# Substitutions in a Minibinder Against an Oscillibacter Recombinase

A tyrosine projects from a helix of the target, a recombinase family protein from an uncultured Oscillibacter species, with hydrophobic residues beside it and charged residues farther along the site. The starting design against this surface was a 64-residue minibinder of two helices joined by a loop.

Target sequence: MMNRQFEQITAIYIRIGSGKYDMETAISQQKTALSEYAQGHGLTNIRIYSDCGFSAFDDTRPAFVKLETDIRSGKVAVLILFDLTRLSRDYIIISEWIEKFLPRHHVGLYSIKEQITPDRPITLALPIAALFGGGR

Starting binder sequence: MSEEEMERIIKIGSLIIIFLQGRAQSPDLKPLETEEEAEEEREVIEEWIQEFMRMLMEAIRQQQ

Every structure and binding outcome described here was computed, not measured. Each variant was compared with its parent, the best design up to that point.

## 1. L15->R

Against the parent, L15->R was predicted to leave a far poorer binder. L15, on the first helix, had nestled against target Y91, I94 and L124, whereas the arginine variant could not be placed reliably. This hydrophobic patch probably could not accommodate a buried charge.

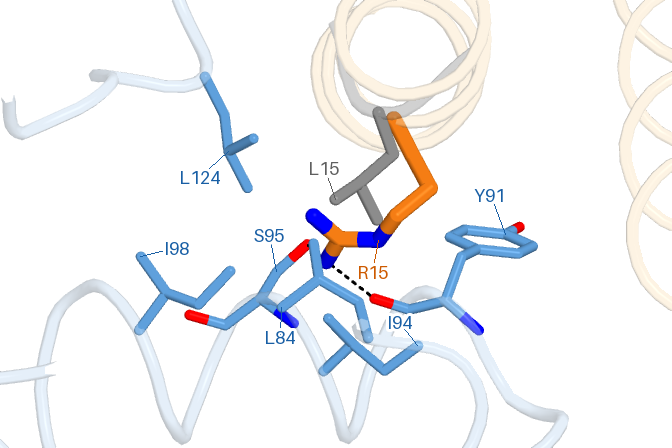
L15->R near target Y91, I94 and L124, with the old side chain gray, the new one orange and target residues blue. Dashes in these pictures mark polar contacts in a single prediction; a bond that most other predictions lack is treated as absent in the text.

## 2. F19->I + V44->I

F19->I + V44->I made for a better predicted binder and became the parent. On the first helix, I19 kept the phenylalanine's contact with target E114 but not T85. On the second, I44 lay against target T85 and R89, as valine had. Its extra carbon may have improved the fit, but neither substitution was tested alone.

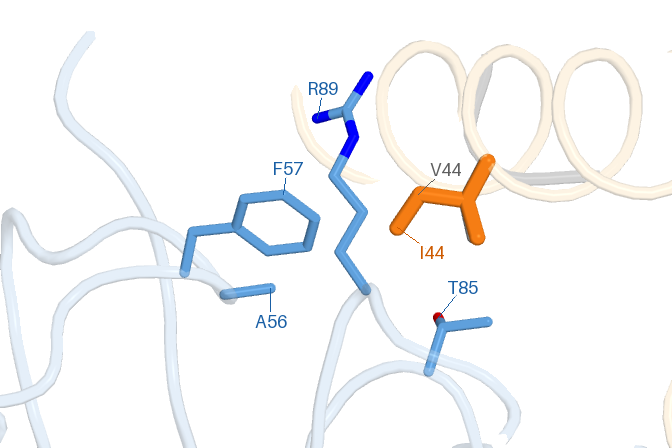
V44->I beside target A56, F57, T85 and R89.

## 3. I9->M + W48->H

With I9->M + W48->H, predicted affinity fell sharply. Position 9 had no stable target contact either way. W48, on the second helix, had rested against target R89, Y91 and I94 and hydrogen-bonded to the R89 backbone. Histidine only grazed Y91, and the binder shifted, suggesting that the smaller ring could not anchor it.

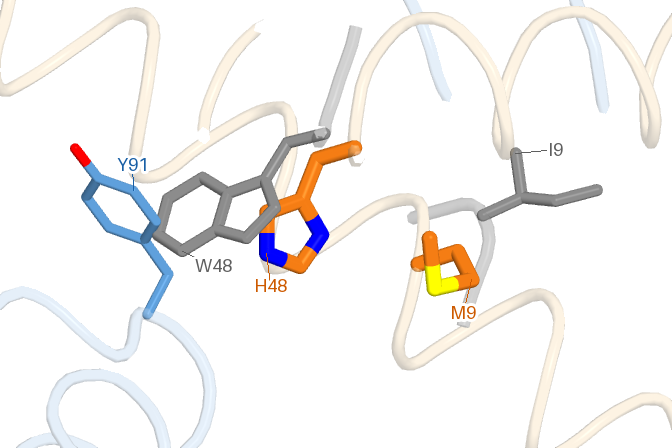
W48->H + I9->M near target Y91, with the old binder laid onto the new pose.

## 4. E33->Q

E33->Q was predicted to leave binding essentially unchanged. This loop residue stayed against target F82, while its salt bridge to target K113 became a hydrogen bond. Removing a negative charge near target D83 may have offset the lost ion pair.

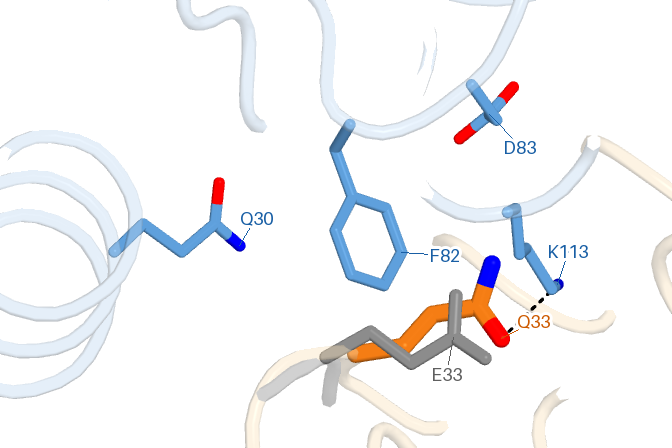
E33->Q among target Q30, F82, D83 and K113.

## 5. I10->W + W48->F

I10->W + W48->F made for a much worse predicted binder. On the first helix, W10 met target L126 and I128 instead of A125. F48 retained none of the tryptophan's contacts, and the binder moved. Phenylalanine lacks the ring NH to bond with the target's R89 backbone, a plausible cause, although bulk at position 10 may have contributed.

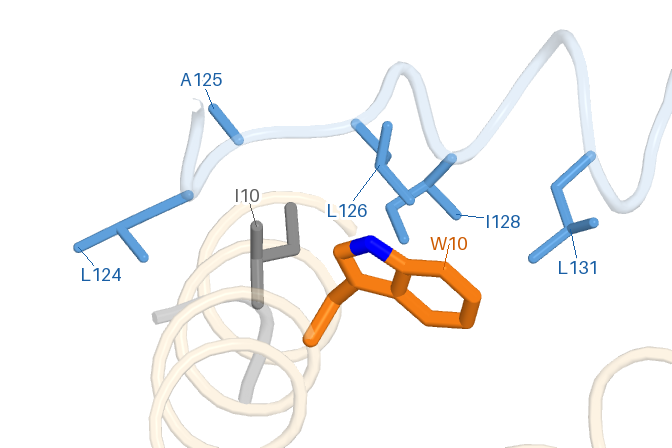
I10->W near target A125, L126 and I128.

## 6. L32->I + E33->K

With L32->I + E33->K in the loop, modelled affinity decreased. I32 preserved the contacts with target Q30, A33 and F82. K33 formed a salt bridge with target D83 but brought positive charge near target R86 and K113. Since neutral glutamine had been tolerated, repulsion seemed a likelier cause than loss of the K113 bridge alone.

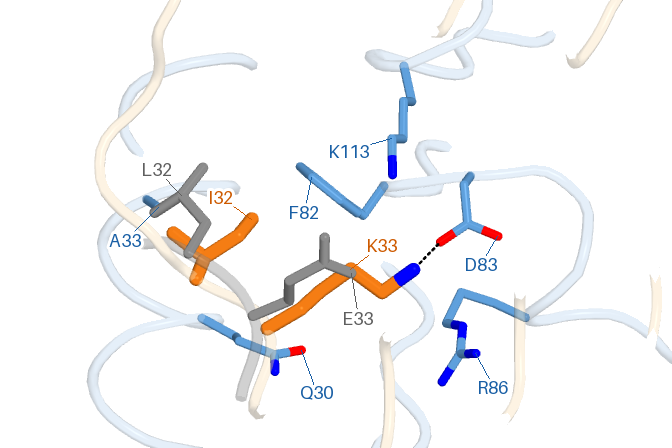
L32->I + E33->K near target A33, F82, D83, R86 and K113.

## 7. G13->Y

G13->Y was predicted to leave the binder about as good as the parent. Neither residue at this first-helix position held a lasting target contact, so the ring apparently found room without adding useful packing.

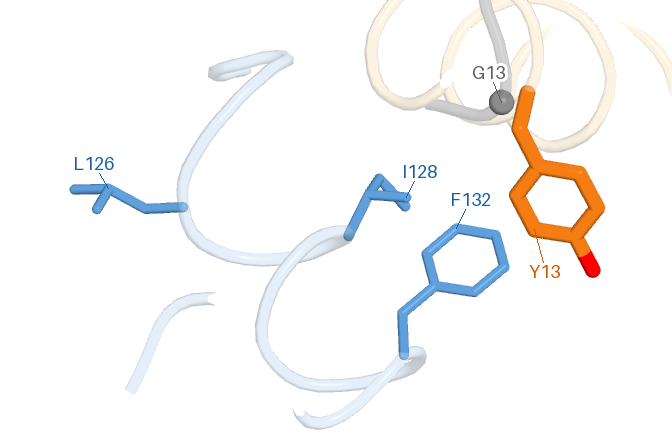
G13->Y with target L126, I128 and F132.

## 8. E43->R

E43->R made little difference to predicted binding. Neither side chain engaged the target consistently from this point on the second helix, which probably explained why charge reversal was tolerated.

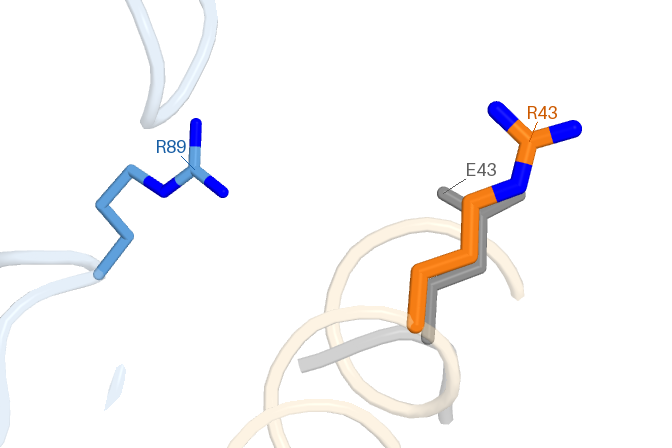
E43->R with target R89.

## 9. G22->A

With G22->A, predicted affinity increased, and this variant became the parent. Glycine, on the first helix, had only brushed target K113, E114 and Q115, whereas alanine settled against K113 and E114. Binder E37 also gained contact with target R86, while I19 lost target E114. The added methyl group probably filled a small gap and may have steadied the helix, since alanine favors helical structure more than glycine does.

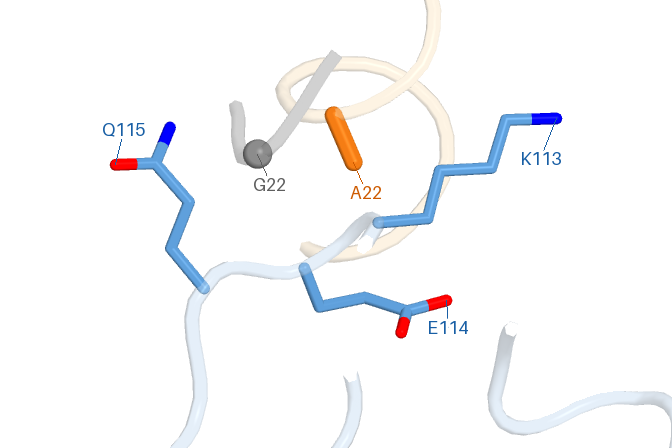
G22->A beside target K113, E114 and Q115.

## 10. R23->H + E41->H

Against the new parent, R23->H + E41->H was predicted to leave a poorer binder. H23 removed a positive charge near target K113 but made no stable contact. On the second helix, H41 touched target D83, T85 and K113 without glutamate's salt bridge to K113, and binder A22 also lost K113. These losses may have outweighed the relief of like-charge repulsion at both positions.

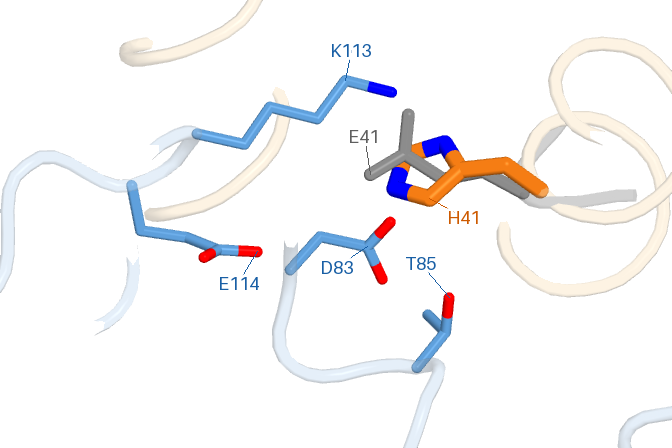
E41->H among target D83, T85, K113 and E114.

## 11. E7->D + I12->V

E7->D + I12->V, both on the first helix, made for a comparable predicted binder. Position 7 remained free of lasting contacts, and valine still reached target Y91, suggesting that isoleucine's extra carbon was dispensable.

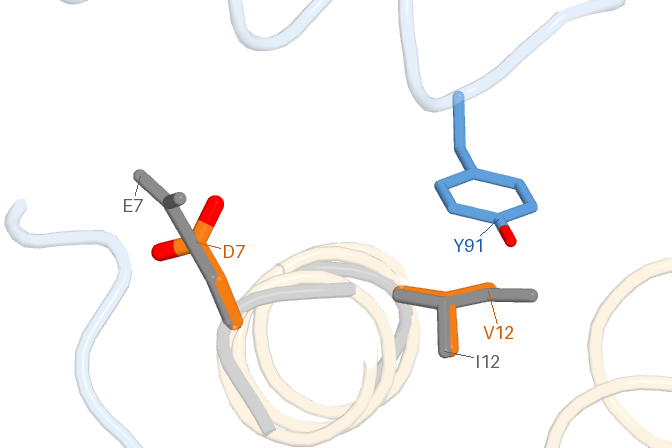
I12->V + E7->D with target Y91.

## 12. M6->L

With M6->L, computed affinity roughly matched the parent's. Leucine gave up methionine's contact with target F132, while binder F52 gained one with target L126. Either the original contact mattered little or the new one compensated.

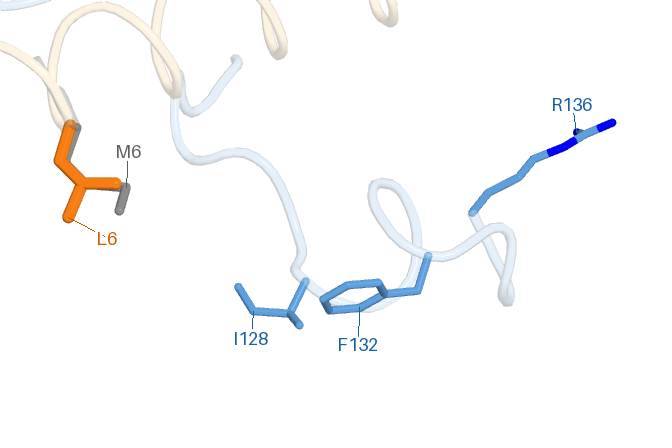
M6->L with target I128, F132 and R136.

## 13. T34->G

T34->G was predicted to leave binding about the same. The loop threonine had leaned on target Y21, whereas glycine merely skimmed target K20. Binder E37 traded its polar interactions with target Q30 and R86 for a hydrogen bond to the target's G17 backbone, suggesting an adaptable region.

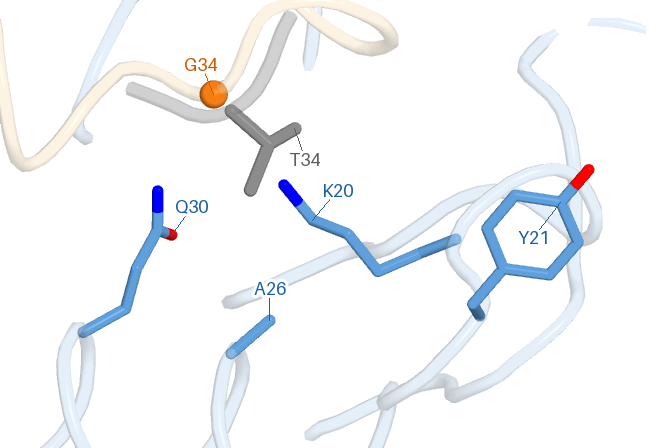
T34->G near target K20, Y21, A26 and Q30.

## 14. M6->L + E35->P

M6->L + E35->P made for a similar predicted binder. Contact with target F132 again disappeared at position 6, and position 35 had no stable contact to lose. Proline was probably tolerated because it sat at the start of the second helix, where no backbone NH is needed for helical hydrogen bonding.

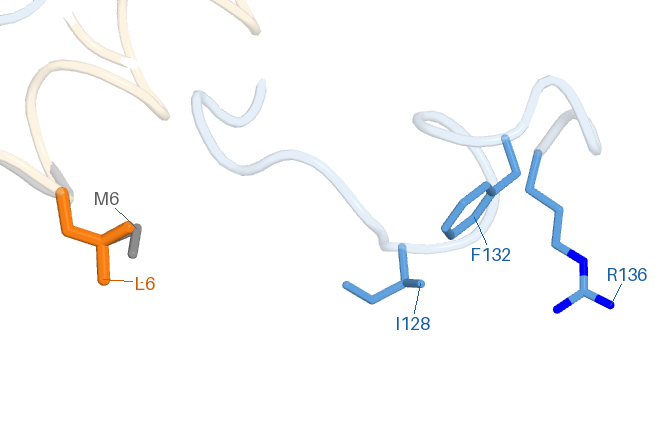
M6->L shown alongside target I128, F132 and R136.

## 15. I12->Y + L56->F

With I12->Y + L56->F, predicted affinity dropped steeply. Y12 reached target I92 and S95 as well as Y91, but binder K11, I18 and E40 lost packing against target S95, E114 and A56, respectively. Position 56, on the second helix, stayed off the interface. Tyrosine may have crowded the site, or phenylalanine may have disturbed the binder's own fold.

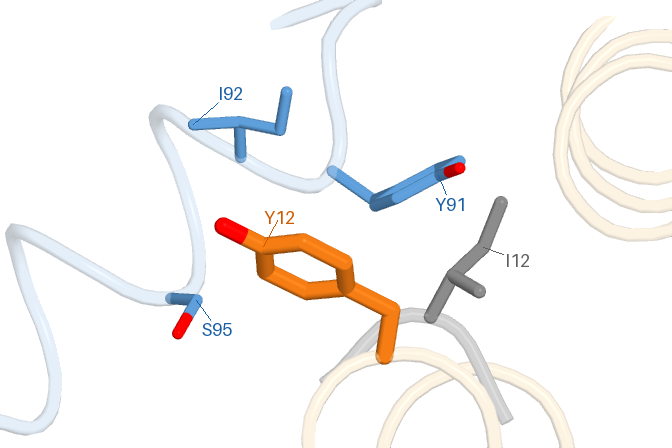
I12->Y beside target Y91, I92 and S95.

## 16. I12->L

I12->L was predicted to leave the binder on a par with the parent. Leucine, like valine, maintained contact with target Y91. Binder K11 again lost target S95, so that loss alone was unlikely to explain the preceding result.

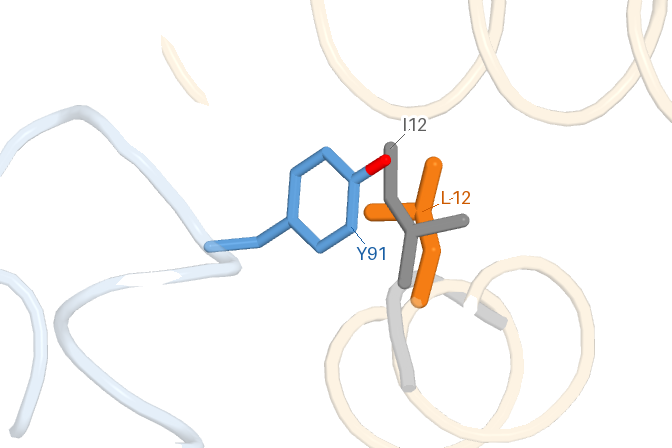
I12->L beside target Y91.

## 17. E7->D + I49->M

E7->D + I49->M made for essentially unchanged predicted binding. Neither position, one on each helix, held the target before or after, and a new contact between binder L29 and target I112 brought no evident benefit.

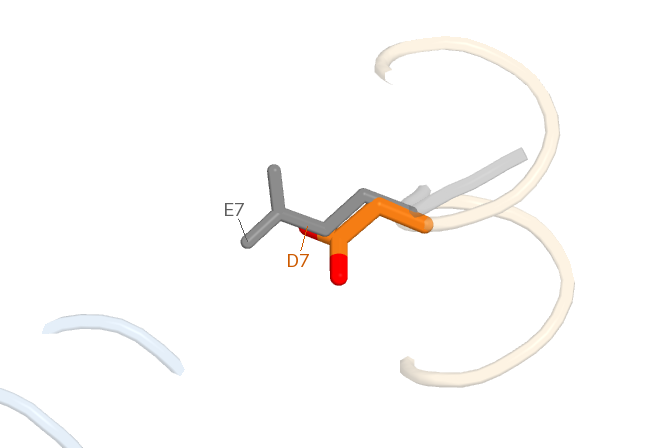
E7->D, with no target residue close enough to draw.

## 18. G13->P

With G13->P, modelled affinity decreased greatly. Glycine had only lightly touched target L126, and proline made no lasting contact. Because tyrosine had been tolerated here, size was an unlikely cause. Proline probably distorted the middle of the first helix, among the residues facing the target's hydrophobic patch.

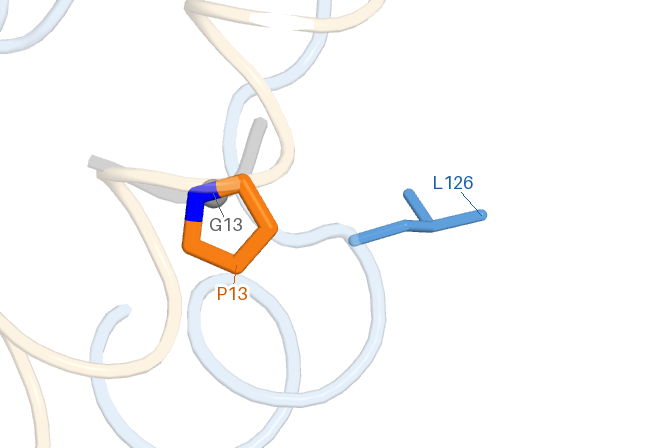
G13->P near target L126.

## 19. P31->M + E41->R

P31->M + E41->R was predicted to leave a poorer binder. Loop position 31 had no stable target contact in either form. R41 paired with target D83 but placed positive charge beside target K113, which lost its salt bridges to binder positions 33 and 41. As in variant 6, pairing with D83 apparently did not repay opposing K113.

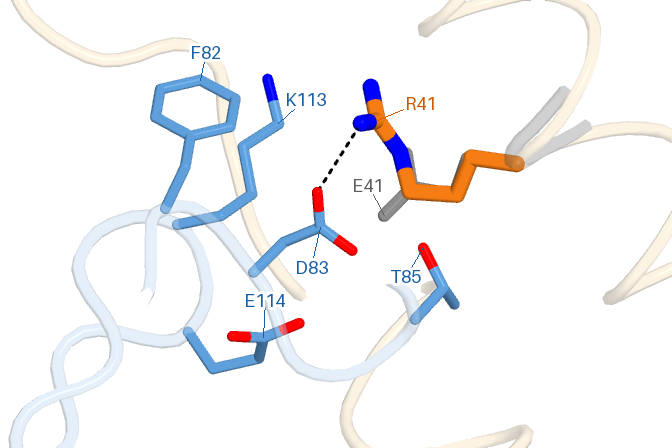
E41->R among target D83, T85, K113 and E114.

## The final design and what the target wants

The best design carried F19->I + G22->A + V44->I. It had a confidently modelled interface and was predicted to bind far better than the starting design.

Final binder sequence: MSEEEMERIIKIGSLIIIILQARAQSPDLKPLETEEEAEEEREIIEEWIQEFMRMLMEAIRQQQ

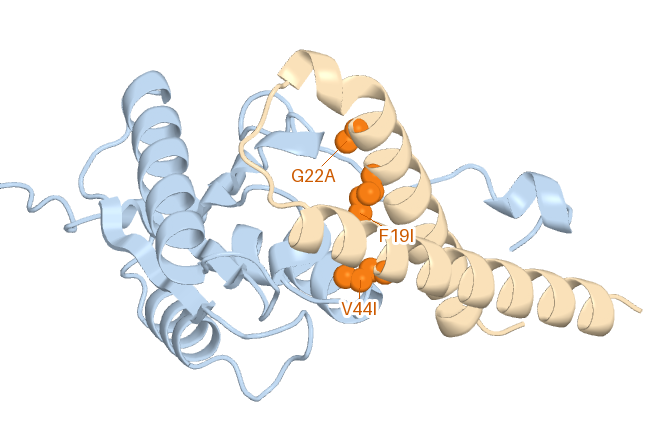
The final complex, with the target pale blue, the binder pale orange and the side chains changed by F19->I + G22->A + V44->I as orange spheres.

The predictions favored a hydrophobic anchor around target Y91 and I94: leucine at binder position 15, tryptophan at 48 with its hydrogen bond to the target's R89 backbone, and a modest aliphatic residue at 12. They also favored alanine at 22 against target K113 and E114, and isoleucines at 19 and 44, whose benefit was seen only as a pair.

Along the charged part of the site, the models favored glutamate at binder position 41 and glutamate or glutamine at 33, both facing target K113. Binder K11, E40 and E47 formed further salt bridges but were never varied.

The predictions argued against arginine at 15 and proline in the middle of the first helix. Less directly, because these substitutions came paired with others, they disfavored smaller rings at 48, tyrosine at 12, histidine at 41 and positive charge at 33 or 41.